User: How can a binder grip a patch of strands and loops where greasy side chains, charges and backbone groups lie close together? The target is a YcfA-like protein, and the binder is an 81-residue helical miniprotein.

Target: MSKLPVISGKECIKALKKVGFVVFRQRGSHITMIREDPQCQVTIPNHKTVAKGTLRAIIRQADLTVDEFTKLL

Starting binder: SSLEEELAREFRRALRRARDEDSYPNFYFAKRRAIARLRRRAEAEGLSSRDYEELARRTFRRIMHEFAREFQREEAAEEAQ

Predicted structure:
Amino acid sequence: MSKLPVISGKECIKALKKVGFVVFRQRGSHITMIREDPQCQVTIPNHKTVAKGTLRAIIRQADLTVDEFTKLL
Amino acid sequence: SSLEEELAREFRRALRRARDEDSYPNFYFAKRRAIARLRRRAEAEGLSSRDYEELARRTFRRIMHEFAREFQREEAAEEAQ
């Protein structure tokens, strides 16, 4: 139930938009998203599959649990 | 133009500059400078500091979402090509 999902960068971006992040800039394969309140900046590799360690870091930086993030998918 | 319109104009400029200059950490600084720049006008119009900060926060959030929608349209157009 708490398994980290296997998802693309685009799916990760779509999920984070649901919790207040907006896309700010794309540079090559990397997309920077920002959230105003609370202020947060994350960078998403826009790959077909996001590495699990990278995804864990993104979820933690966004102040979410894996379960909360998975519900946004 | 209204205080809200001036804030929005300043915020759009700040966000565009941060994006164009690849200076993502500086967008927060640019936002703060824009708010400071217009504080005197807010005082002249009779806004309390609290009311001005709420206006600025609401306006910045609106402009952030405007930027997000523009990016989504650009992505959809590129994928259709």
């Amino acid at each position: 139930m708490s398994k980290l999902p296997v998802i693309s960068g685009k799916e990760c971006i779509k999920a984070l938009k649901k919790v207040g992040f907006v896309v700010f800039r794309q540079r090559g394969s990397h997309i920077t998203m920002i959230r105003e309140d609370p202020q947060c900046q994350v960078t998403i590799p826009n790959h077909k599959t996001v590495a699990k360690g990278t995804l864990r870091a993104i979820i933690r930086q966004a102040d979410l649990t894996v379960d909360e993030f998975t519900k946004l998918l | 133009s209204s205080l809200e319109e001036e804030l929005a104009r300043e915020f759009r400029r700040a966000l565009r500059r941060a994006r164009d200059e690849d200076s993502y950490p500086n967008f927060y600084f640019a936002k703060r400078r824009a708010i400071a720049r217009l504080r005197r006008r807010a005082e002249a119009e009779g806004l309390s500091s609290r009311d001005y900060e709420e206006l600025a926060r609401r306006t910045f959030r609106r402009i952030m979402h405007e930027f997000a929608r523009e990016f989504q349209r650009e992505e959809a157009a590129e994928e259709a090509q």

Advisor: It must cover nonpolar surface while replacing the hydrogen bonds that polar groups lose with water. Every structure and binding outcome here is computed, not measured.

User: The starting binder has no reliable pose, so its contacts are unknown. Would D22E, P25L and F27L be a step backward?

Advisor: No, the prediction is more like standing still. Placement remains uncertain, and the start is kept.

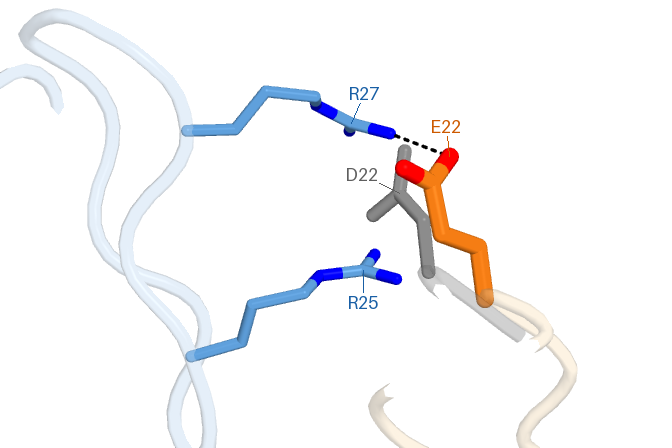
D22E near target R25 and R27, with the old side chain gray, the new one orange and target residues blue. These views use one predicted model apiece and draw its polar contacts as dashes; some don't hold up in repeat predictions, and the text doesn't count them.

User: Do M64V and E75D, in helix 3, make the binder less effective?

Advisor: No, about equally effective in the model, and still without a settled pose. Neither is kept.

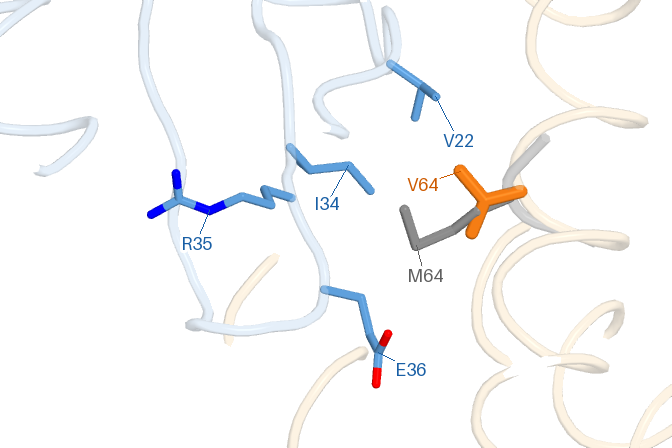
M64V near target V22, I34, R35 and E36.

User: Following R19Y, M64K and E75Y, how does it compare with the start?

Advisor: It is predicted to bind worse. No dependable contacts explain why, and all three are dropped.

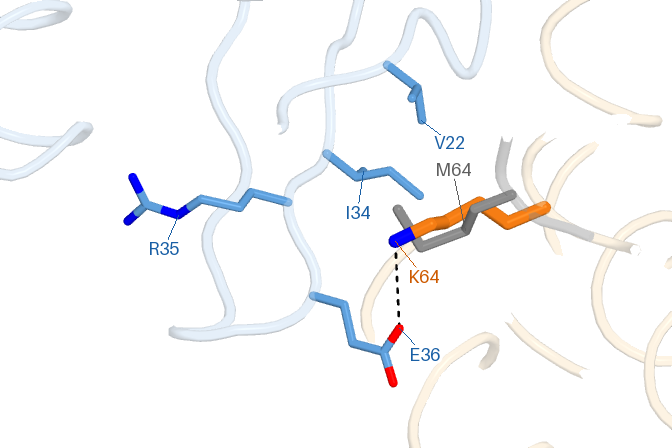
M64K near target V22, I34, R35 and E36.

User: Would F27L alone, in helix 2, be a step backward?

Advisor: No, a predicted step forward, making this the best design so far. A pose emerges, with L27 just brushing target I34. The smaller side chain may let its neighbors settle against the target, although it brings no gain alongside D22E and P25L.

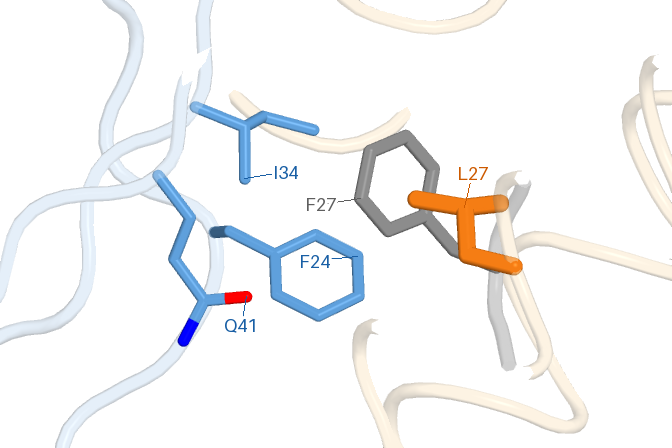
F27L near target F24, I34 and Q41.

User: Binder Y28 touches target Q39 and hydrogen-bonds to the R35 backbone. Binder R57 meets target E36 and pairs with D37, while H65 rests on target V22. Do Y28Q, R57N and H65Y make it less effective?

Advisor: Yes, predicted binding weakens and the pose becomes uncertain, so they are discarded. Losing a ring and a salt bridge could both matter.

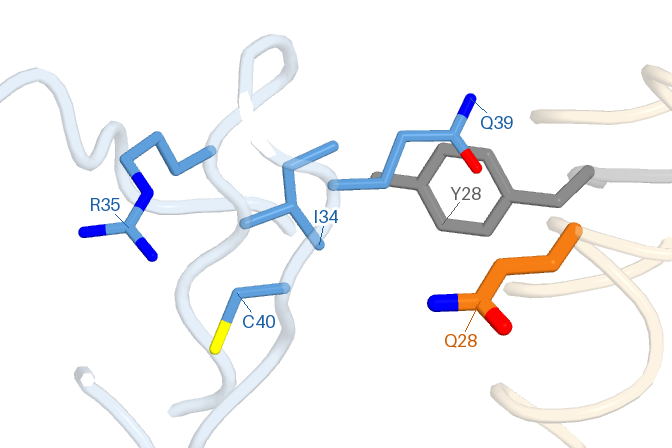
Y28Q near target I34, R35, Q39 and C40.

User: R19, in helix 1, lies against target F24 and R25, while binder F67 has no steady partner. How does binding compare after R19Y, Y28F and F67V?

Advisor: It is predicted to improve, and all three carry forward. Y19 keeps both contacts, and its backbone hydrogen-bonds to target R25. F28 retains target Q39 but loses its hydrogen bond. Binder V67 grazes target F24, which binder Y24 and F71 now cover. Enclosing that ring may outweigh contacts lost elsewhere, though no single mutation can take credit.

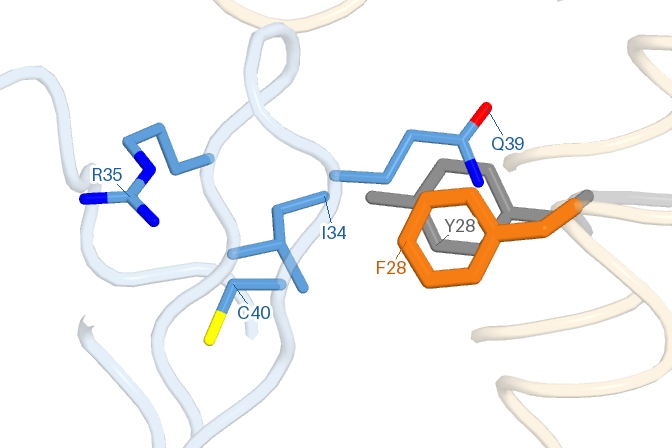
Y28F near target I34, R35, Q39 and C40.

User: A18 grazes target F24, A68 grazes target V22 through F24, and E75 hydrogen-bonds to the target's Q26 backbone. Would A18R, A68V and E75L be a setback?

Advisor: Yes, predicted binding worsens greatly, with no reliable pose, and they are dropped. The alanine sites may lack room, and leucine's side chain cannot hydrogen-bond.

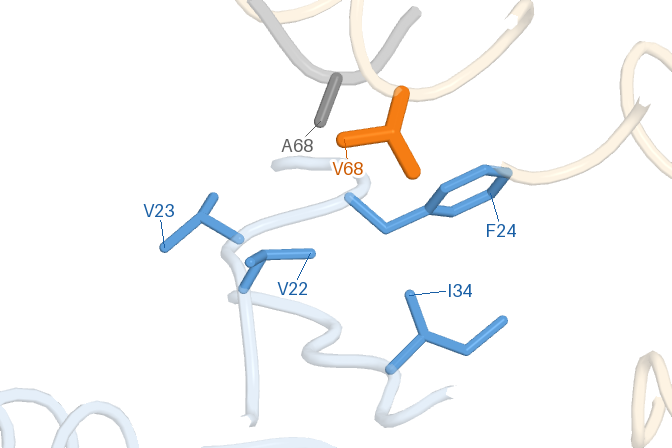
A68V near target V22, V23, F24 and I34.

User: Q72, in helix 3, only skims target V23. Do A18D and Q72F make the binder less effective?

Advisor: Yes, far less in the model, and neither stays. The pose is again uncertain. A charge beside target F24 may be costly, or the new ring may not fit.

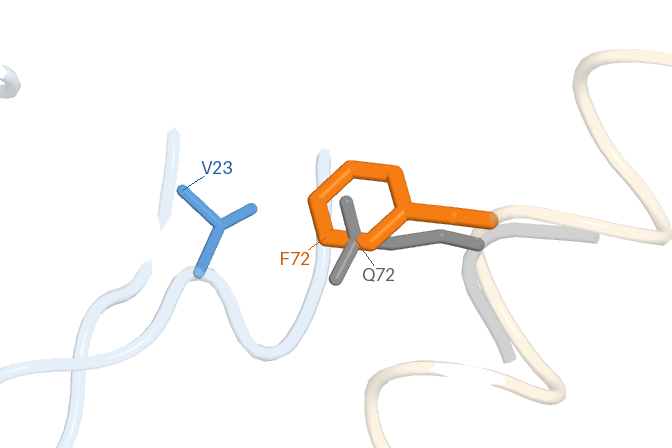
Q72F near target V23, with the variant laid onto the earlier design's pose.

User: K31, in helix 2, forms a salt bridge with target E36. Following K31Y and Q72L, how does it compare with the best design so far?

Advisor: It is expected to bind better, so both are kept. Y31 rests on target Q39, and L72 on target V23 and Q26. Binder D22 gains contact with target R25, and binder R61 with target E36. Broader packing plausibly repays the lost salt bridge.

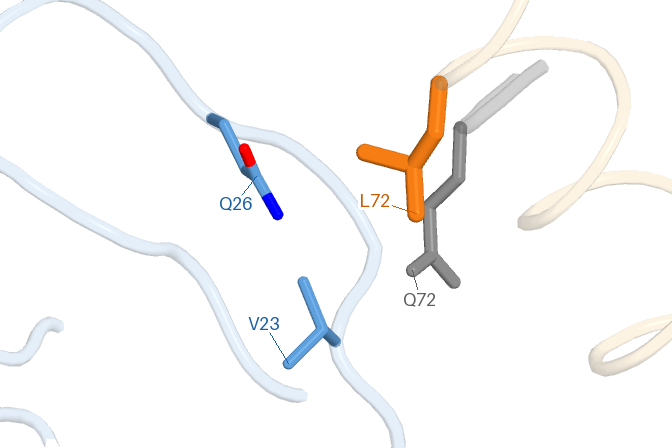
Q72L near target V23 and Q26.

User: E75 touches target Q26 and bonds to its backbone. Would E75D be a step backward?

Advisor: No, predicted binding hardly moves, and E75 stays. The shorter acid keeps both interactions and also touches target R25, suggesting either length serves.

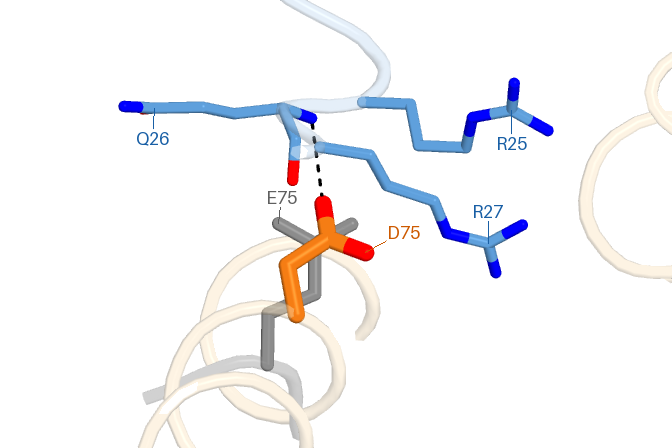
E75D near target R25, Q26 and R27.

User: Y19 covers target F24 and R25, and F28 covers target Q39 and C40. Do Y19I and F28D make the binder less effective?

Advisor: Yes, much less by prediction, with no trustworthy pose. Both are dropped. Removing two rings probably strips packing from both patches.

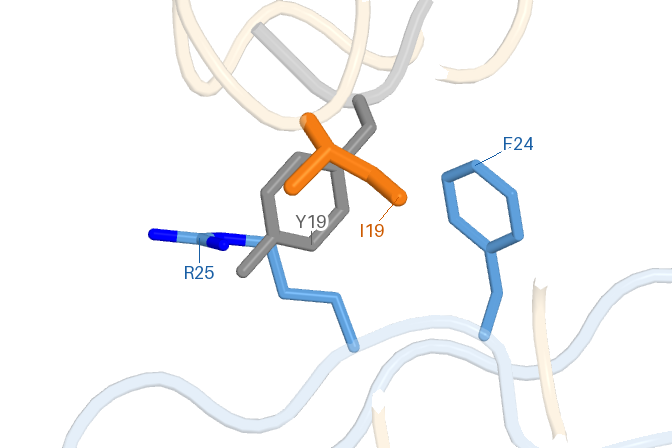
Y19I near target F24 and R25.

User: H65 leans on target V22. How does binding compare after H65K?

Advisor: It is comparable in the model, so H65 remains. Lysine also reaches target V22, probably using its hydrocarbon stem in place of the ring.

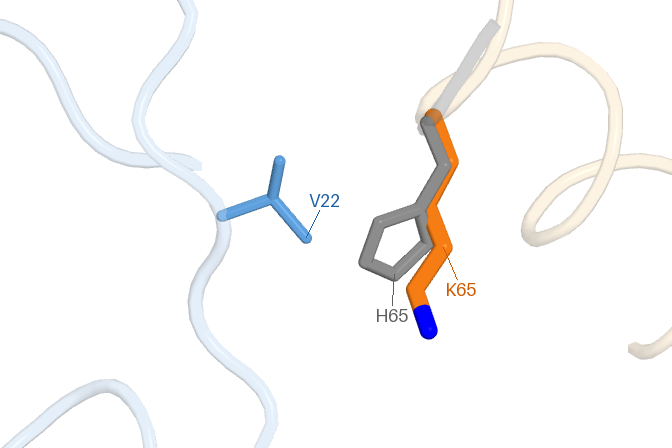
H65K near target V22.

User: Loop residue D22 forms a salt bridge with target R25, and F71 sits against target F24. Would D22W and F71V, together with F28S, be a step backward?

Advisor: Yes, a large predicted one, and none is kept. The pose is unreliable, perhaps because a charge pair and two aromatic contacts go at once.

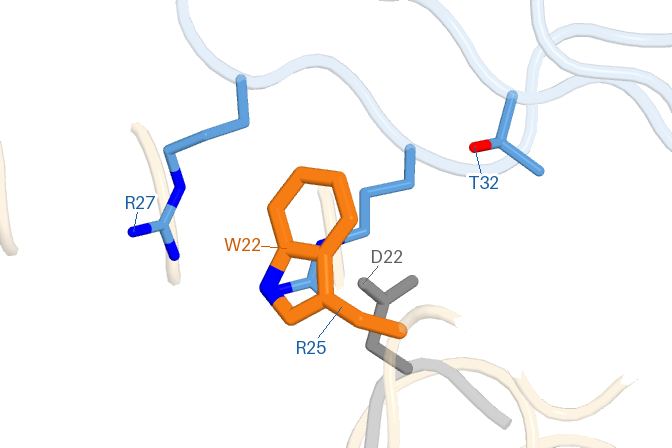
D22W near target R25, R27 and T32.

User: Does D22W alone, replacing that same acid, make the binder less effective?

Advisor: Yes, predicted binding falls sharply, so it is dropped. W22 still touches target R25 but cannot form the salt bridge, and binder E75 loses its packing against target Q26. This suggests that charge suits the position better than bulk.

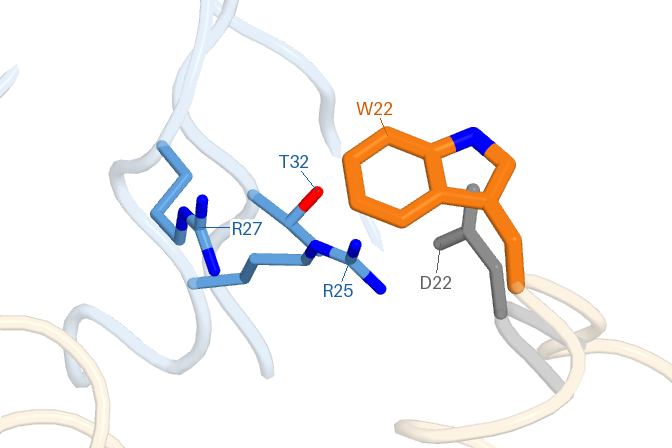
D22W beside target R25, R27 and T32.

User: With D22 paired to target R25 and F71 against target F24, how does binding compare following D22E and F71N?

Advisor: It is predicted to be far better, and both carry forward. E22 keeps the salt bridge, while N71 hydrogen-bonds to the target's F24 backbone. Binder V67 now presses against target F24, and M64 reaches target R35. Satisfying a strand's backbone group may help, as may the longer acid, but their shares cannot be separated.

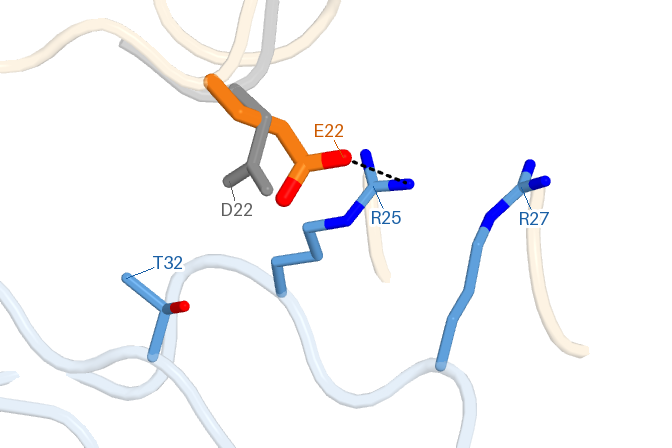
D22E near target R25, R27 and T32.

User: A44 has no steady target contact, while A68 nestles against target F24. Would A44R and A68G be a setback?

Advisor: Yes, computed binding worsens, and both alanines stay. R44 finds no steady partner, G68 only skims target V23 and F24, and binder Y31 and M64 lose contacts. Glycine removes a methyl group and may loosen helix 3.

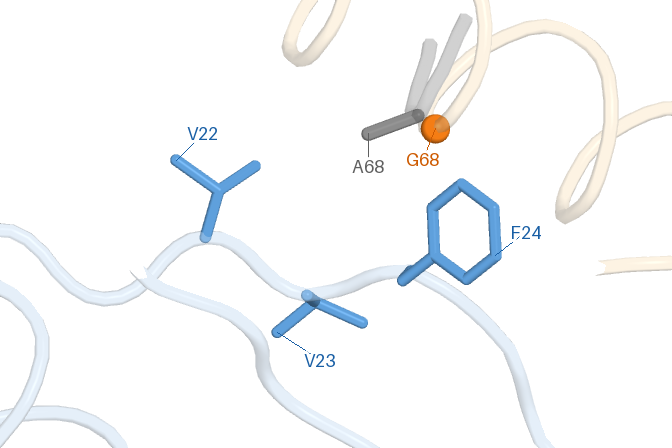
A68G near target V22, V23 and F24.

User: M64 spans target V22, I34, R35 and E36. Does M64V make the binder less effective?

Advisor: No, about equally effective by prediction, and M64 stays. Valine only brushes target V22 and I34, while binder F60 gains target Q39. Methionine's reach appears dispensable.

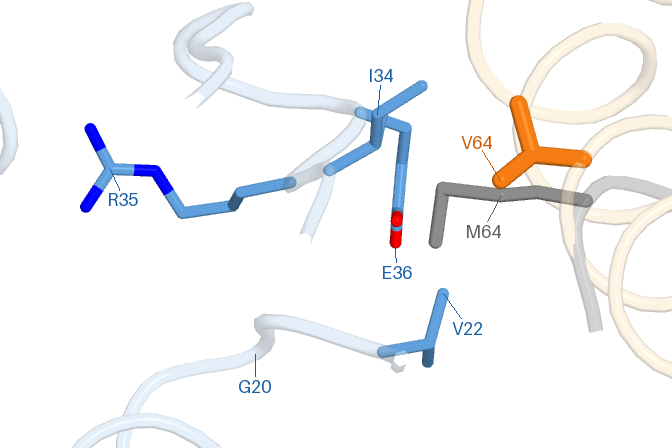
M64V near target V22, I34, R35 and E36.

User: E22 pairs with target R25, and binder Y24 lies across target F24, T32, I34 and Q41. How does binding compare after E22D and Y24K?

Advisor: It is predicted to be far worse, so neither is kept. D22 scarcely reaches target R25, and K24 only grazes target R25, Q41 and T43. New backbone hydrogen bonds appear, but binder M64 and V67 lose packing. Aspartate forms the salt bridge in earlier designs, so the lost ring is a likely, though unproven, cause.

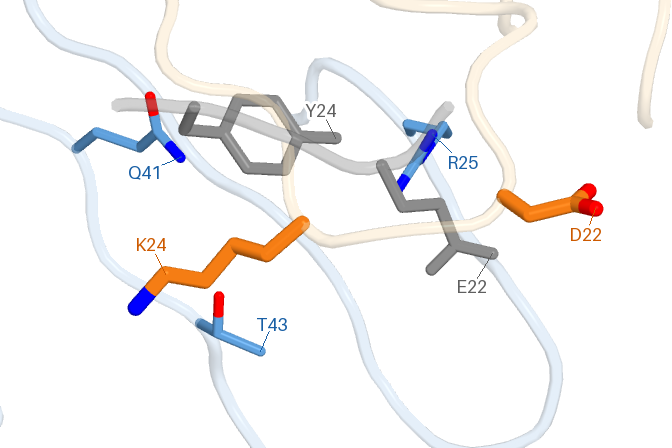
Y24K and E22D near target R25, Q41 and T43, with the old binder laid onto the new pose.

User: Which design is best overall?

Advisor: The one carrying R19Y, D22E, F27L, Y28F, K31Y, F67V, F71N and Q72L. It has a confident modelled interface and is predicted to bind far better than the start.

Final binder: SSLEEELAREFRRALRRAYDEESYPNLFFAYRRAIARLRRRAEAEGLSSRDYEELARRTFRRIMHEVARENLREEAAEEAQ

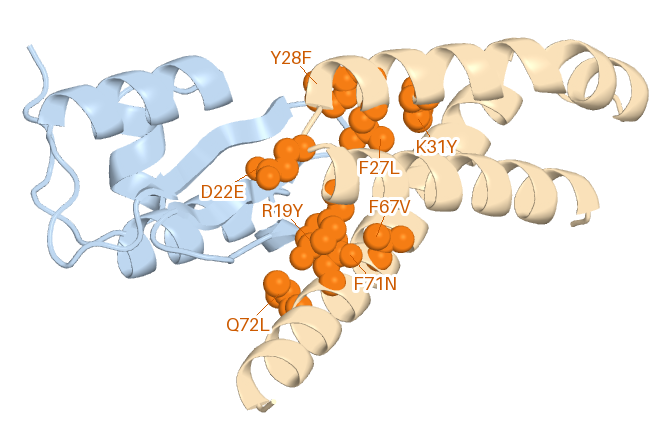
The final complex, with the target pale blue, the binder pale orange and side chains that differ from the start as orange spheres.

User: What does this target want from a binder?

Advisor: The predictions favor a largely nonpolar enclosure for target F24, built from binder L15, Y19, Y24, V67 and a small A68. Around it, they favor leucine at binder positions 27 and 72, and rings at 28 and 31 against target Q39.

They also favor matched polar partners: binder N71 for the target's F24 backbone, an acid at 22 for target R25, acids at 75 and 78 for target R27, and arginines at 57 and 61 for target D37 and E36. M64V, H65K and E75D appear tolerated.

The clearest thing to avoid is trading the acid at binder position 22 for a bulky neutral ring. Combined mutations also argue against a charge at 18, resizing A68, or removing the rings at 19, 24 and 28.